Editing a minibinder against a Clostridium phage protein

The target was a phage protein from Clostridium, possibly just one domain of it: MDNNILRQAEHSLAVHEVKSATTELKEFIPSLVELNKTVYTEMLNQGFDEQQAFKFSCEYTLKTVFQGN

The starting minibinder was: SSEEEIALVLYQALRRLAPGNPEARELYEKIEDKITEKGLSIAEAFAEAMEEEPDFADIFAEVLAEEVGDVDSDVLKGLIEFALDLIRRRRQ

Modelled complex:
């Protein structure tokens, strides 16, 4: 699953998170949704089923919300 | 714990939405009352609220999706419901 699409999504989210201590939900949430959708779609492209893709993408996305990542 | 950190993020989201959204304010006040009056943790408060109101998760997800706007709302709803279900499962 190493590709430029994931790096671009992760970079966008990382930049957004640096600002998130002082910013509103409307600036943070779209980046989080984009990451989740990107990971879900890539999991399907790699041949995982919908349940696997959904679970992994949600866990991955939620993990990036925490600094203990 | 991860469920407590998730619960904090969701509670802060409700707090930020409450001033401009009556439904968000109702959800926020339910959680706040459980914390302040029963001494529950945030995660425990969410878990109890979800037990008392089966539609709590659906309502929360719909309110957040509507307020954020300009996003894939199905993706956002799925993510929020997954997070809330994770909190509920850890409390069982």
């Amino acid at each position: 699953m190493d590709n430029n699409i994931l790096r671009q999504a992760e970079h966008s989210l990382a930049v957004h998170e640096v600002k998130s201590a002082t910013t509103e939900l409307k600036e943070f949430i779209p980046s989080l949704v984009e990451l989740n959708k990107t990971v879900y779609t890539e999991m399907l492209n790699q041949g995982f089923d919908e349940q696997q893709a959904f679970k992994f993408s949600c866990e991955y996305t939620l993990k990036t919300v925490f600094q203990g990542n | 714990s991860s469920e407590e950190e998730i619960a904090l993020v969701l509670y802060q989201a409700l707090r930020r939405l409450a001033p401009g959204n009556p439904e968000a304010r109702e959800l926020y006040e339910k959680i706040e009352d459980k914390i302040t009056e029963k001494g529950l943790s945030i995660a425990e408060a969410f878990a109890e609220a979800m037990e008392e109101e089966p539609d709590f998760a659906d309502i929360f997800a719909e309110v957040l999706a509507e307020e954020v706007g300009d996003v894939d709302s199905d993706v956002l709803k799925g993510l929020i419901e997954f997070a809330l279900d994770l909190i509920r499962r850890r409390r069982q």

All structures and changes in binding described here were computed, and none was measured.

The first candidate was S2R+E5R+D72E+L79A. In the binder's first helix, Ser2 grazed the target's Phe66 and Glu5 lay against it. The loop residue Asp72 formed a salt bridge with target Lys37, and Leu79 in helix 5 contacted target Cys58, Thr61 and Leu62. The prediction was a large regression from the starting design, which remained the template. No reliable pose emerged. Cutting leucine back to alanine may have hollowed out a hydrophobic contact, though the other edits could share the blame.

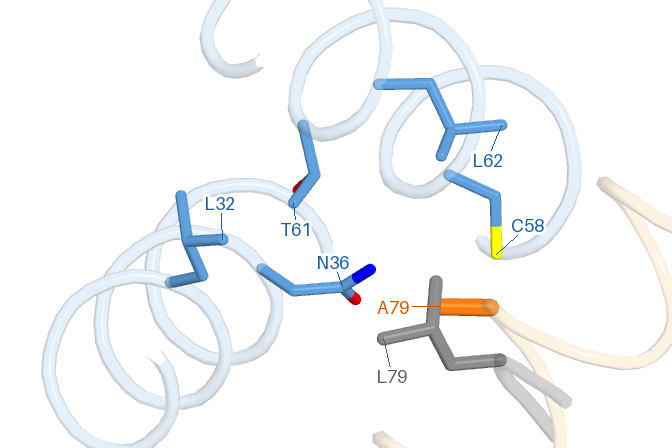
L79A near target Leu32, Asn36, Cys58, Thr61 and Leu62, with the old side chain gray, the new one orange and target residues blue. Dashes in these pictures mark polar contacts in a single prediction; the text follows the consensus of the predictions, so the two can differ.

S2G, tried alone, removed the small side chain that grazed target Phe66. The predicted strength of binding persisted, and the template stayed. Glycine brushed Phe66 too, suggesting that the serine contributed little in this design.

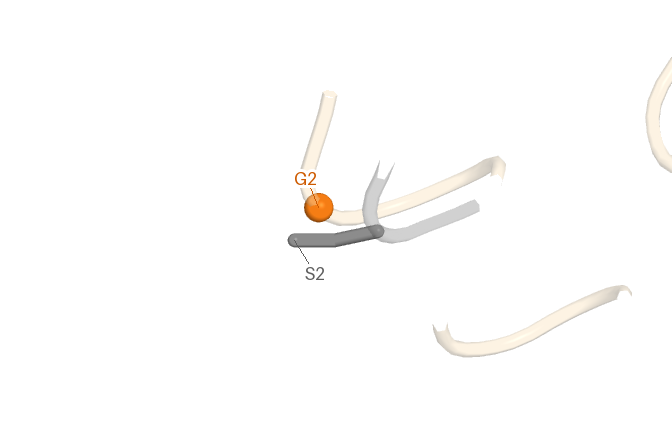
S2G, with no target residue close enough to be drawn.

Next came A13Q+R16D+L79I+F82Y. In helix 1, Ala13 skimmed target Leu25 and Arg16 rested on it. In helix 5, Leu79 met target Cys58, Thr61 and Leu62, while Phe82 covered Phe54, Lys55, Cys58, Glu59 and Leu62. Modelled binding was diminished, so the edits were dropped. Gln13 settled against Leu25, and Tyr82 kept its neighbors and added a hydrogen bond to Glu59. However, Asp16 had no lasting contact, and Ile79 traded the leucine's partners for target Asn36. Those losses plausibly outweighed the gains.

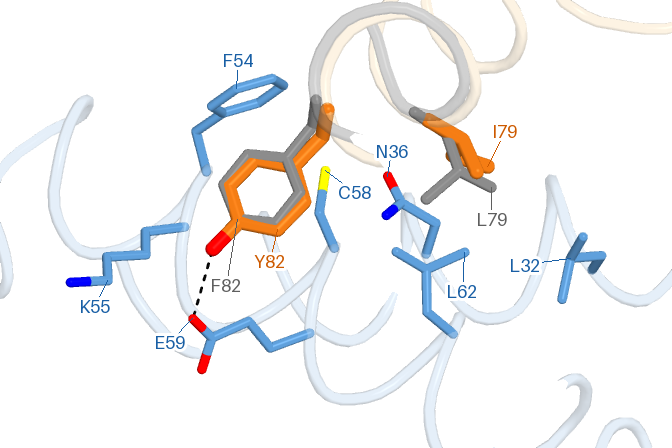
F82Y and L79I with target Leu32, Asn36, Phe54, Lys55, Cys58, Glu59 and Leu62.

L76F enlarged a helix 5 leucine that sat against target Ile29 and Val33. With this edit, the target was predicted to find the binder a much looser partner, and the template was kept. Phe76 reached the same residues, but the pose shifted, probably because the rigid ring did not fit the space the leucine had occupied.

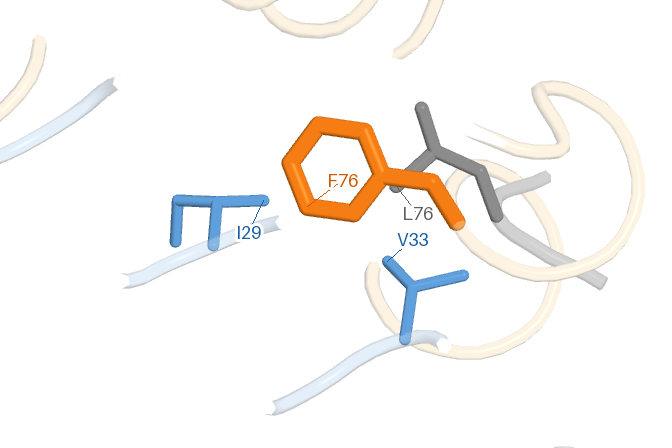
L76F beside target Ile29 and Val33.

L76I replaced that same leucine, against Ile29 and Val33, with its isomer. For predicted binding this was very harmful, and Leu76 stayed. The model found no dependable pose. Isoleucine is just as large and greasy but branches next to the backbone, so together with L76F this suggested a site that selects for shape.

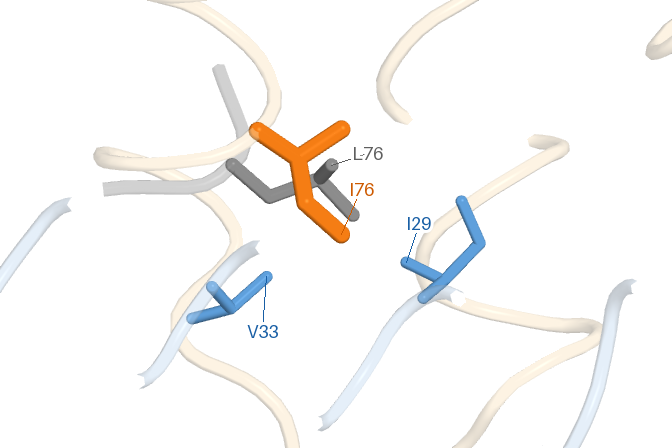
L76I beside target Ile29 and Val33.

V68K+V71L+L76F+G78Y altered helix 4, helix 5 and the loop between them. Binder Val68 had touched target Ile29 and Pro30, Val71 had touched Pro30 and Val33, Leu76 had touched Ile29 and Val33, and Gly78 had skimmed Phe54 and Cys58. Grafting these onto the template greatly loosened its computed grip, and none was retained. No convincing pose remained. Since L76F was already damaging alone, this said little about the other edits.

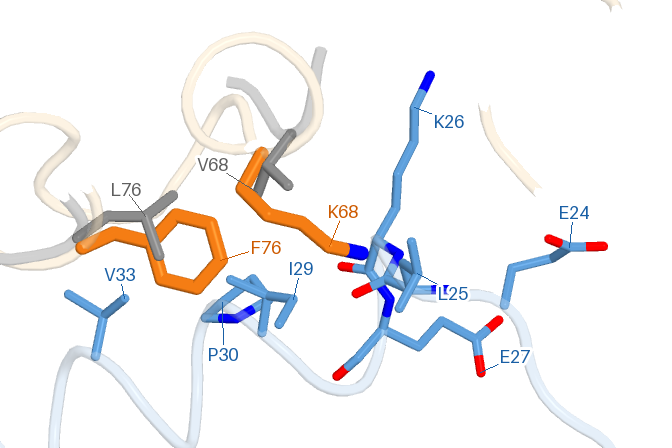
L76F and V68K, laid onto the earlier design's pose, with target Glu24 to Glu27, Ile29, Pro30 and Val33.

R16T shortened the helix 1 arginine that leaned on target Leu25. The prediction was essentially no change from the template, which stayed in place. The pose shifted and Thr16 met target Thr22 instead, so neither the arginine's length nor its charge appeared essential.

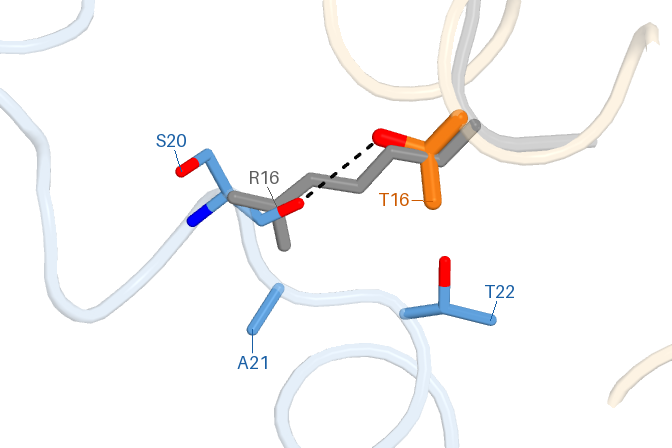
R16T with target Ser20, Ala21 and Thr22, the old binder laid onto the new pose.

In E5D+V9I+V71A+F82E, the outgoing Glu5 and Val9 had contacted target Phe66 and Val65 respectively. Val71 had met Pro30 and Val33, and Phe82 had spanned the target patch from Phe54 to Leu62. The expected strength of binding shrank sharply, and the candidate was discarded. It had no trustworthy pose. A carboxylate at 82 could have repelled target Glu59, but no edit was isolated.

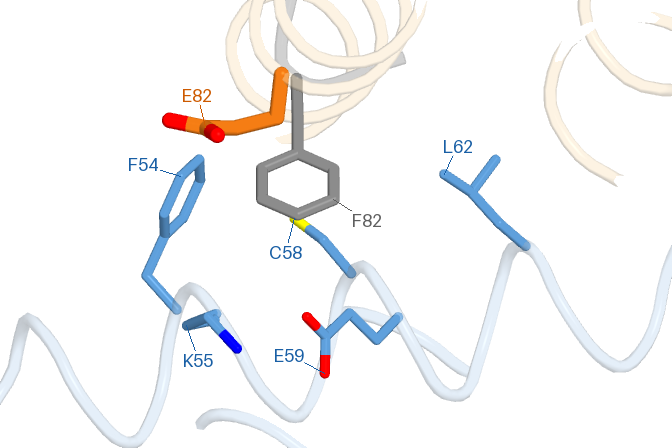
F82E, laid onto the earlier design's pose, with target Phe54, Lys55, Cys58, Glu59 and Leu62.

E5S trimmed the glutamate lying on target Phe66. Predicted binding was preserved, and the template was unchanged. Ser5 only brushed the ring, while binder Arg16 gained a salt bridge to target Glu24. Either the glutamate's contact was worth little or the new bridge made up for it.

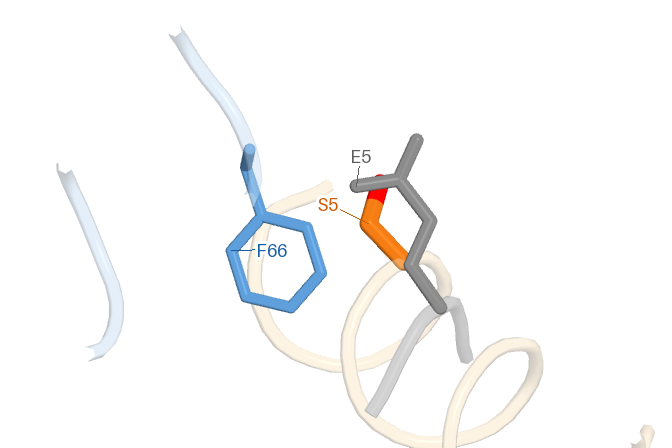
E5S next to target Phe66.

F82T put a small, partly polar residue in place of the helix 5 ring that covered target Phe54, Lys55, Cys58, Glu59 and Leu62. The target was predicted to find this binder a tighter partner, and it became the template. Thr82 kept Cys58, Glu59 and Leu62. Elsewhere, binder Leu79 gained target Val33 and Asn36, and binder Leu86 reached Leu62, although Asp72 lost its salt bridge to Lys37. Removing the ring may have let helix 5 seat better along its length, with threonine still offering a methyl group for packing.

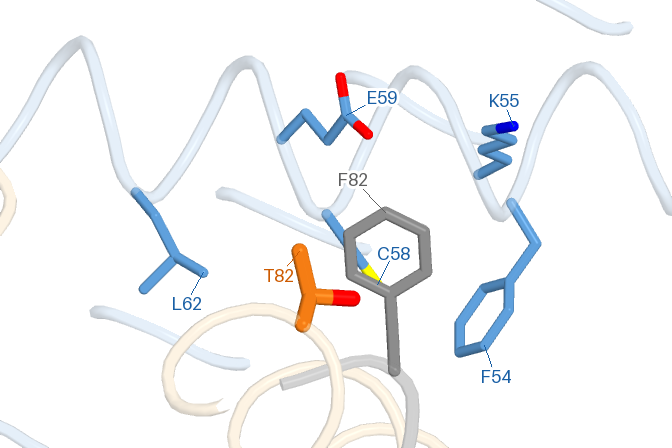
F82T with target Phe54, Lys55, Cys58, Glu59 and Leu62.

S2N+L64G+V71L+R89N was built on the Thr82 template. There, Ser2 grazed target Phe66 and Gly68, Leu64 in helix 4 rested on Ile29, Val71 rested on Pro30, and Arg89 in helix 5 paired with Glu59. For modelled binding the set was severely harmful, and it was dropped. No pose could be assigned with confidence. Glycine at 64 would remove packing and could weaken the helix, and asparagine at 89 cannot form a salt bridge, so either might have contributed.

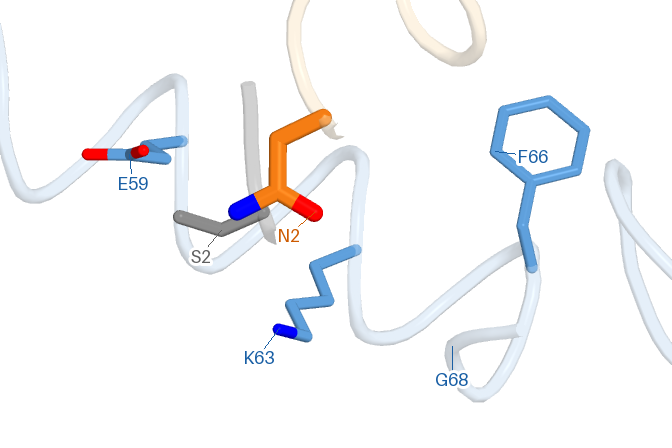
S2N with target Glu59, Lys63, Phe66 and Gly68.

I6V took one carbon from the helix 1 isoleucine that pressed on target Phe66. Grafting it onto the template loosened the predicted grip greatly, so Ile6 was kept. Val6 still touched Phe66, but binder Leu86 lost target Leu62. The isoleucine may have supported a shared hydrophobic cluster, although the contacts did not fully explain so large an effect.

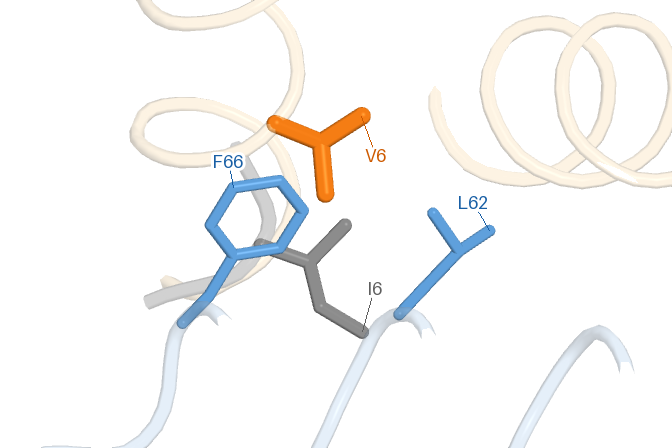
I6V with target Leu62 and Phe66.

The next candidate was V9Y+R16L+V68W+G78L. In the template, Val9 contacted target Phe66, Arg16 contacted Ala21 and Leu25, Val68 contacted Ile29 and Pro30, and Gly78 lay close to Phe54 and Cys58. The computed result was a large regression, and the template stood. There was no credible pose. Added bulk at 9, 68 and 78 may have crowded the interface, but the individual effects could not be separated.

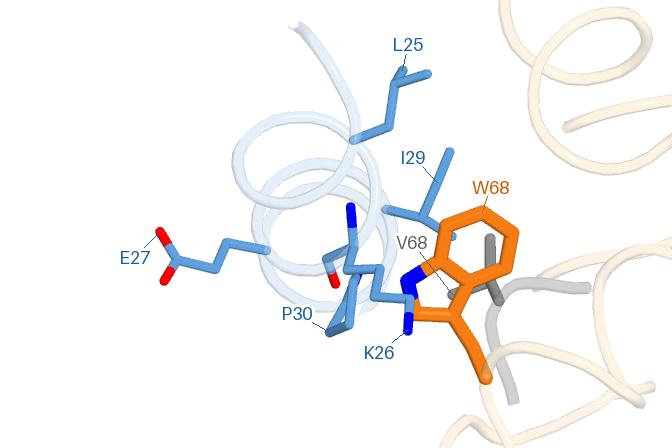
V68W with target Leu25, Lys26, Glu27, Ile29 and Pro30.

R16S+L64F+D72R+G78A replaced Arg16 on target Ala21 and Leu25, Leu64 on Ile29, Asp72 at the edge of Val33 and Lys37, and Gly78 near Phe54 and Cys58. The predicted strength of binding fell steeply, and nothing was carried forward. The binder had no well-defined pose. Possible causes included Arg72 facing the like charge of Lys37, or larger side chains crowding positions 64 and 78.

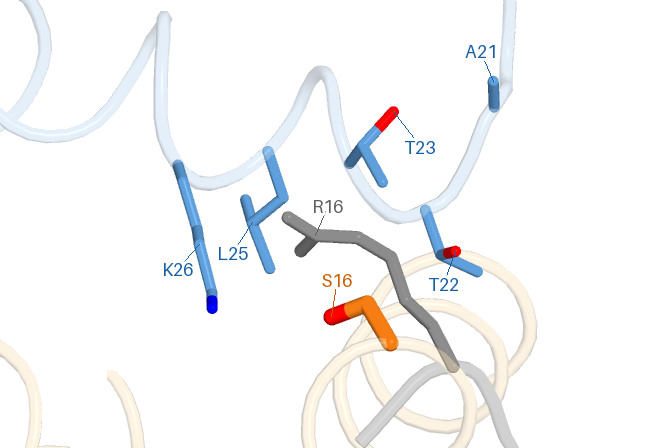
R16S with target Ala21, Thr22, Thr23, Leu25 and Lys26.

E5L+S73E+D74R+V75H combined a helix 1 edit with changes at the start of helix 5. Glu5 had lain on target Phe66, Ser73 had no stable contact, Asp74 had skimmed Phe54, and Val75 had touched Val33, Asn36 and Lys37. Modelled binding was enhanced, and this became the template. Leu5 rested on Phe66, while Glu73 remained out of contact. Arg74 hydrogen bonded to target Tyr40 and lay against Phe54. His75 hydrogen bonded to Asn36 and met Lys37, Tyr40 and Phe54, and binder Asp72 regained its salt bridge to Lys37. Arginine and histidine combine flat surfaces with hydrogen bonding groups, which probably suited this aromatic and polar patch, though the credit belonged to the whole set.

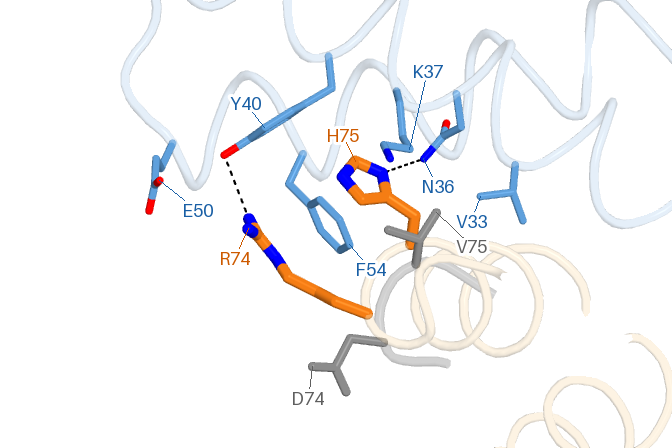
V75H and D74R with target Val33, Asn36, Lys37, Tyr40, Glu50 and Phe54.

S2G+I6M+R16V+H75W was made on that template. Ser2 now hydrogen bonded to the backbone of target Phe66, Ile6 pressed on Phe66, Arg16 touched Thr23, and His75 bonded to Asn36 among Lys37, Tyr40 and Phe54. The target was expected to find this a far looser partner, and the edits were rejected. Met6 added target Leu62, Val16 moved to Ala21 and Thr22, and Trp75 added Val33. However, the hydrogen bonds from positions 2, 74 and 75 disappeared, Leu76 lost Val33, and Val71 swapped Pro30 for Val33. Extra hydrophobic contact apparently failed to compensate. S2G had been neutral earlier, but that was before Ser2 had its hydrogen bond.

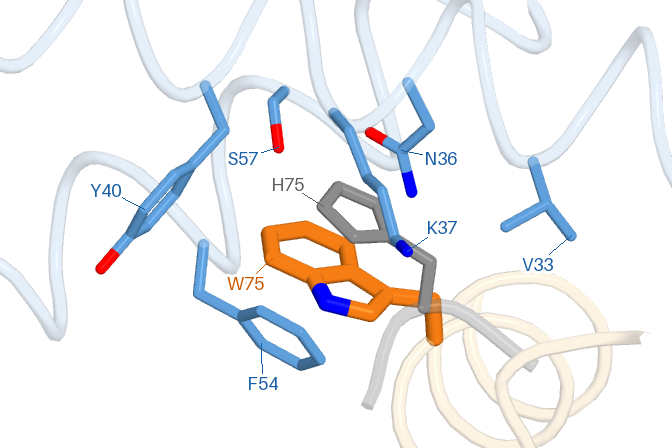
H75W with target Val33, Asn36, Lys37, Tyr40, Phe54 and Ser57.

The best design overall carried E5L+S73E+D74R+V75H+F82T and was predicted to bind far better than the start, with a confidently modelled interface: SSEELIALVLYQALRRLAPGNPEARELYEKIEDKITEKGLSIAEAFAEAMEEEPDFADIFAEVLAEEVGDVDERHLKGLIETALDLIRRRRQ

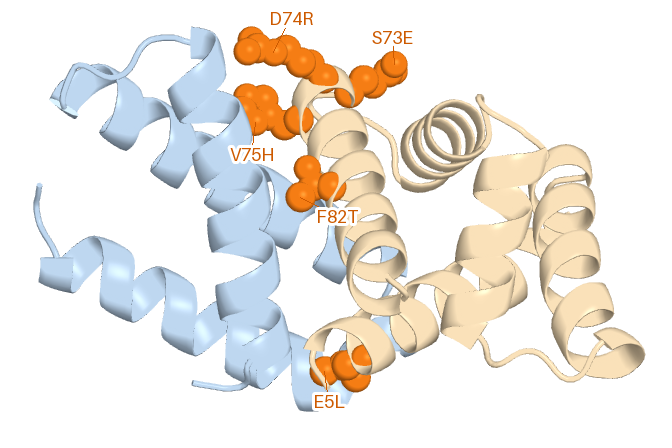
The final complex, with the target pale blue, the binder pale orange and side chains that differ from the start as orange spheres.

The predictions favored a closely fitted hydrophobic core with polar contacts at its edges. The clearest preferences came from single edits: leucine at binder position 76 against target Ile29 and Val33, isoleucine at 6 against Phe66, and threonine over phenylalanine at 82 beside Cys58, Glu59 and Leu62. Binder Leu79, Ala83 and Leu86 completed the packing on target Leu62, while Val68 and Val71 covered Ile29 and Pro30.

At the edges, the favored design placed His75 and Arg74 at target Asn36, Tyr40 and Phe54, an acidic Asp72 opposite Lys37, and a basic Arg89 opposite Glu59, though none was tested alone. Binder positions 2, 5 and 16 tolerated smaller residues on the starting design. The predictions argued most directly against reshaping Leu76 or shortening Ile6. More tentatively, since the evidence came from combined edits, they disfavored replacing Leu79, adding bulk at 68 or 78, and setting like charges against target Lys37 or Glu59.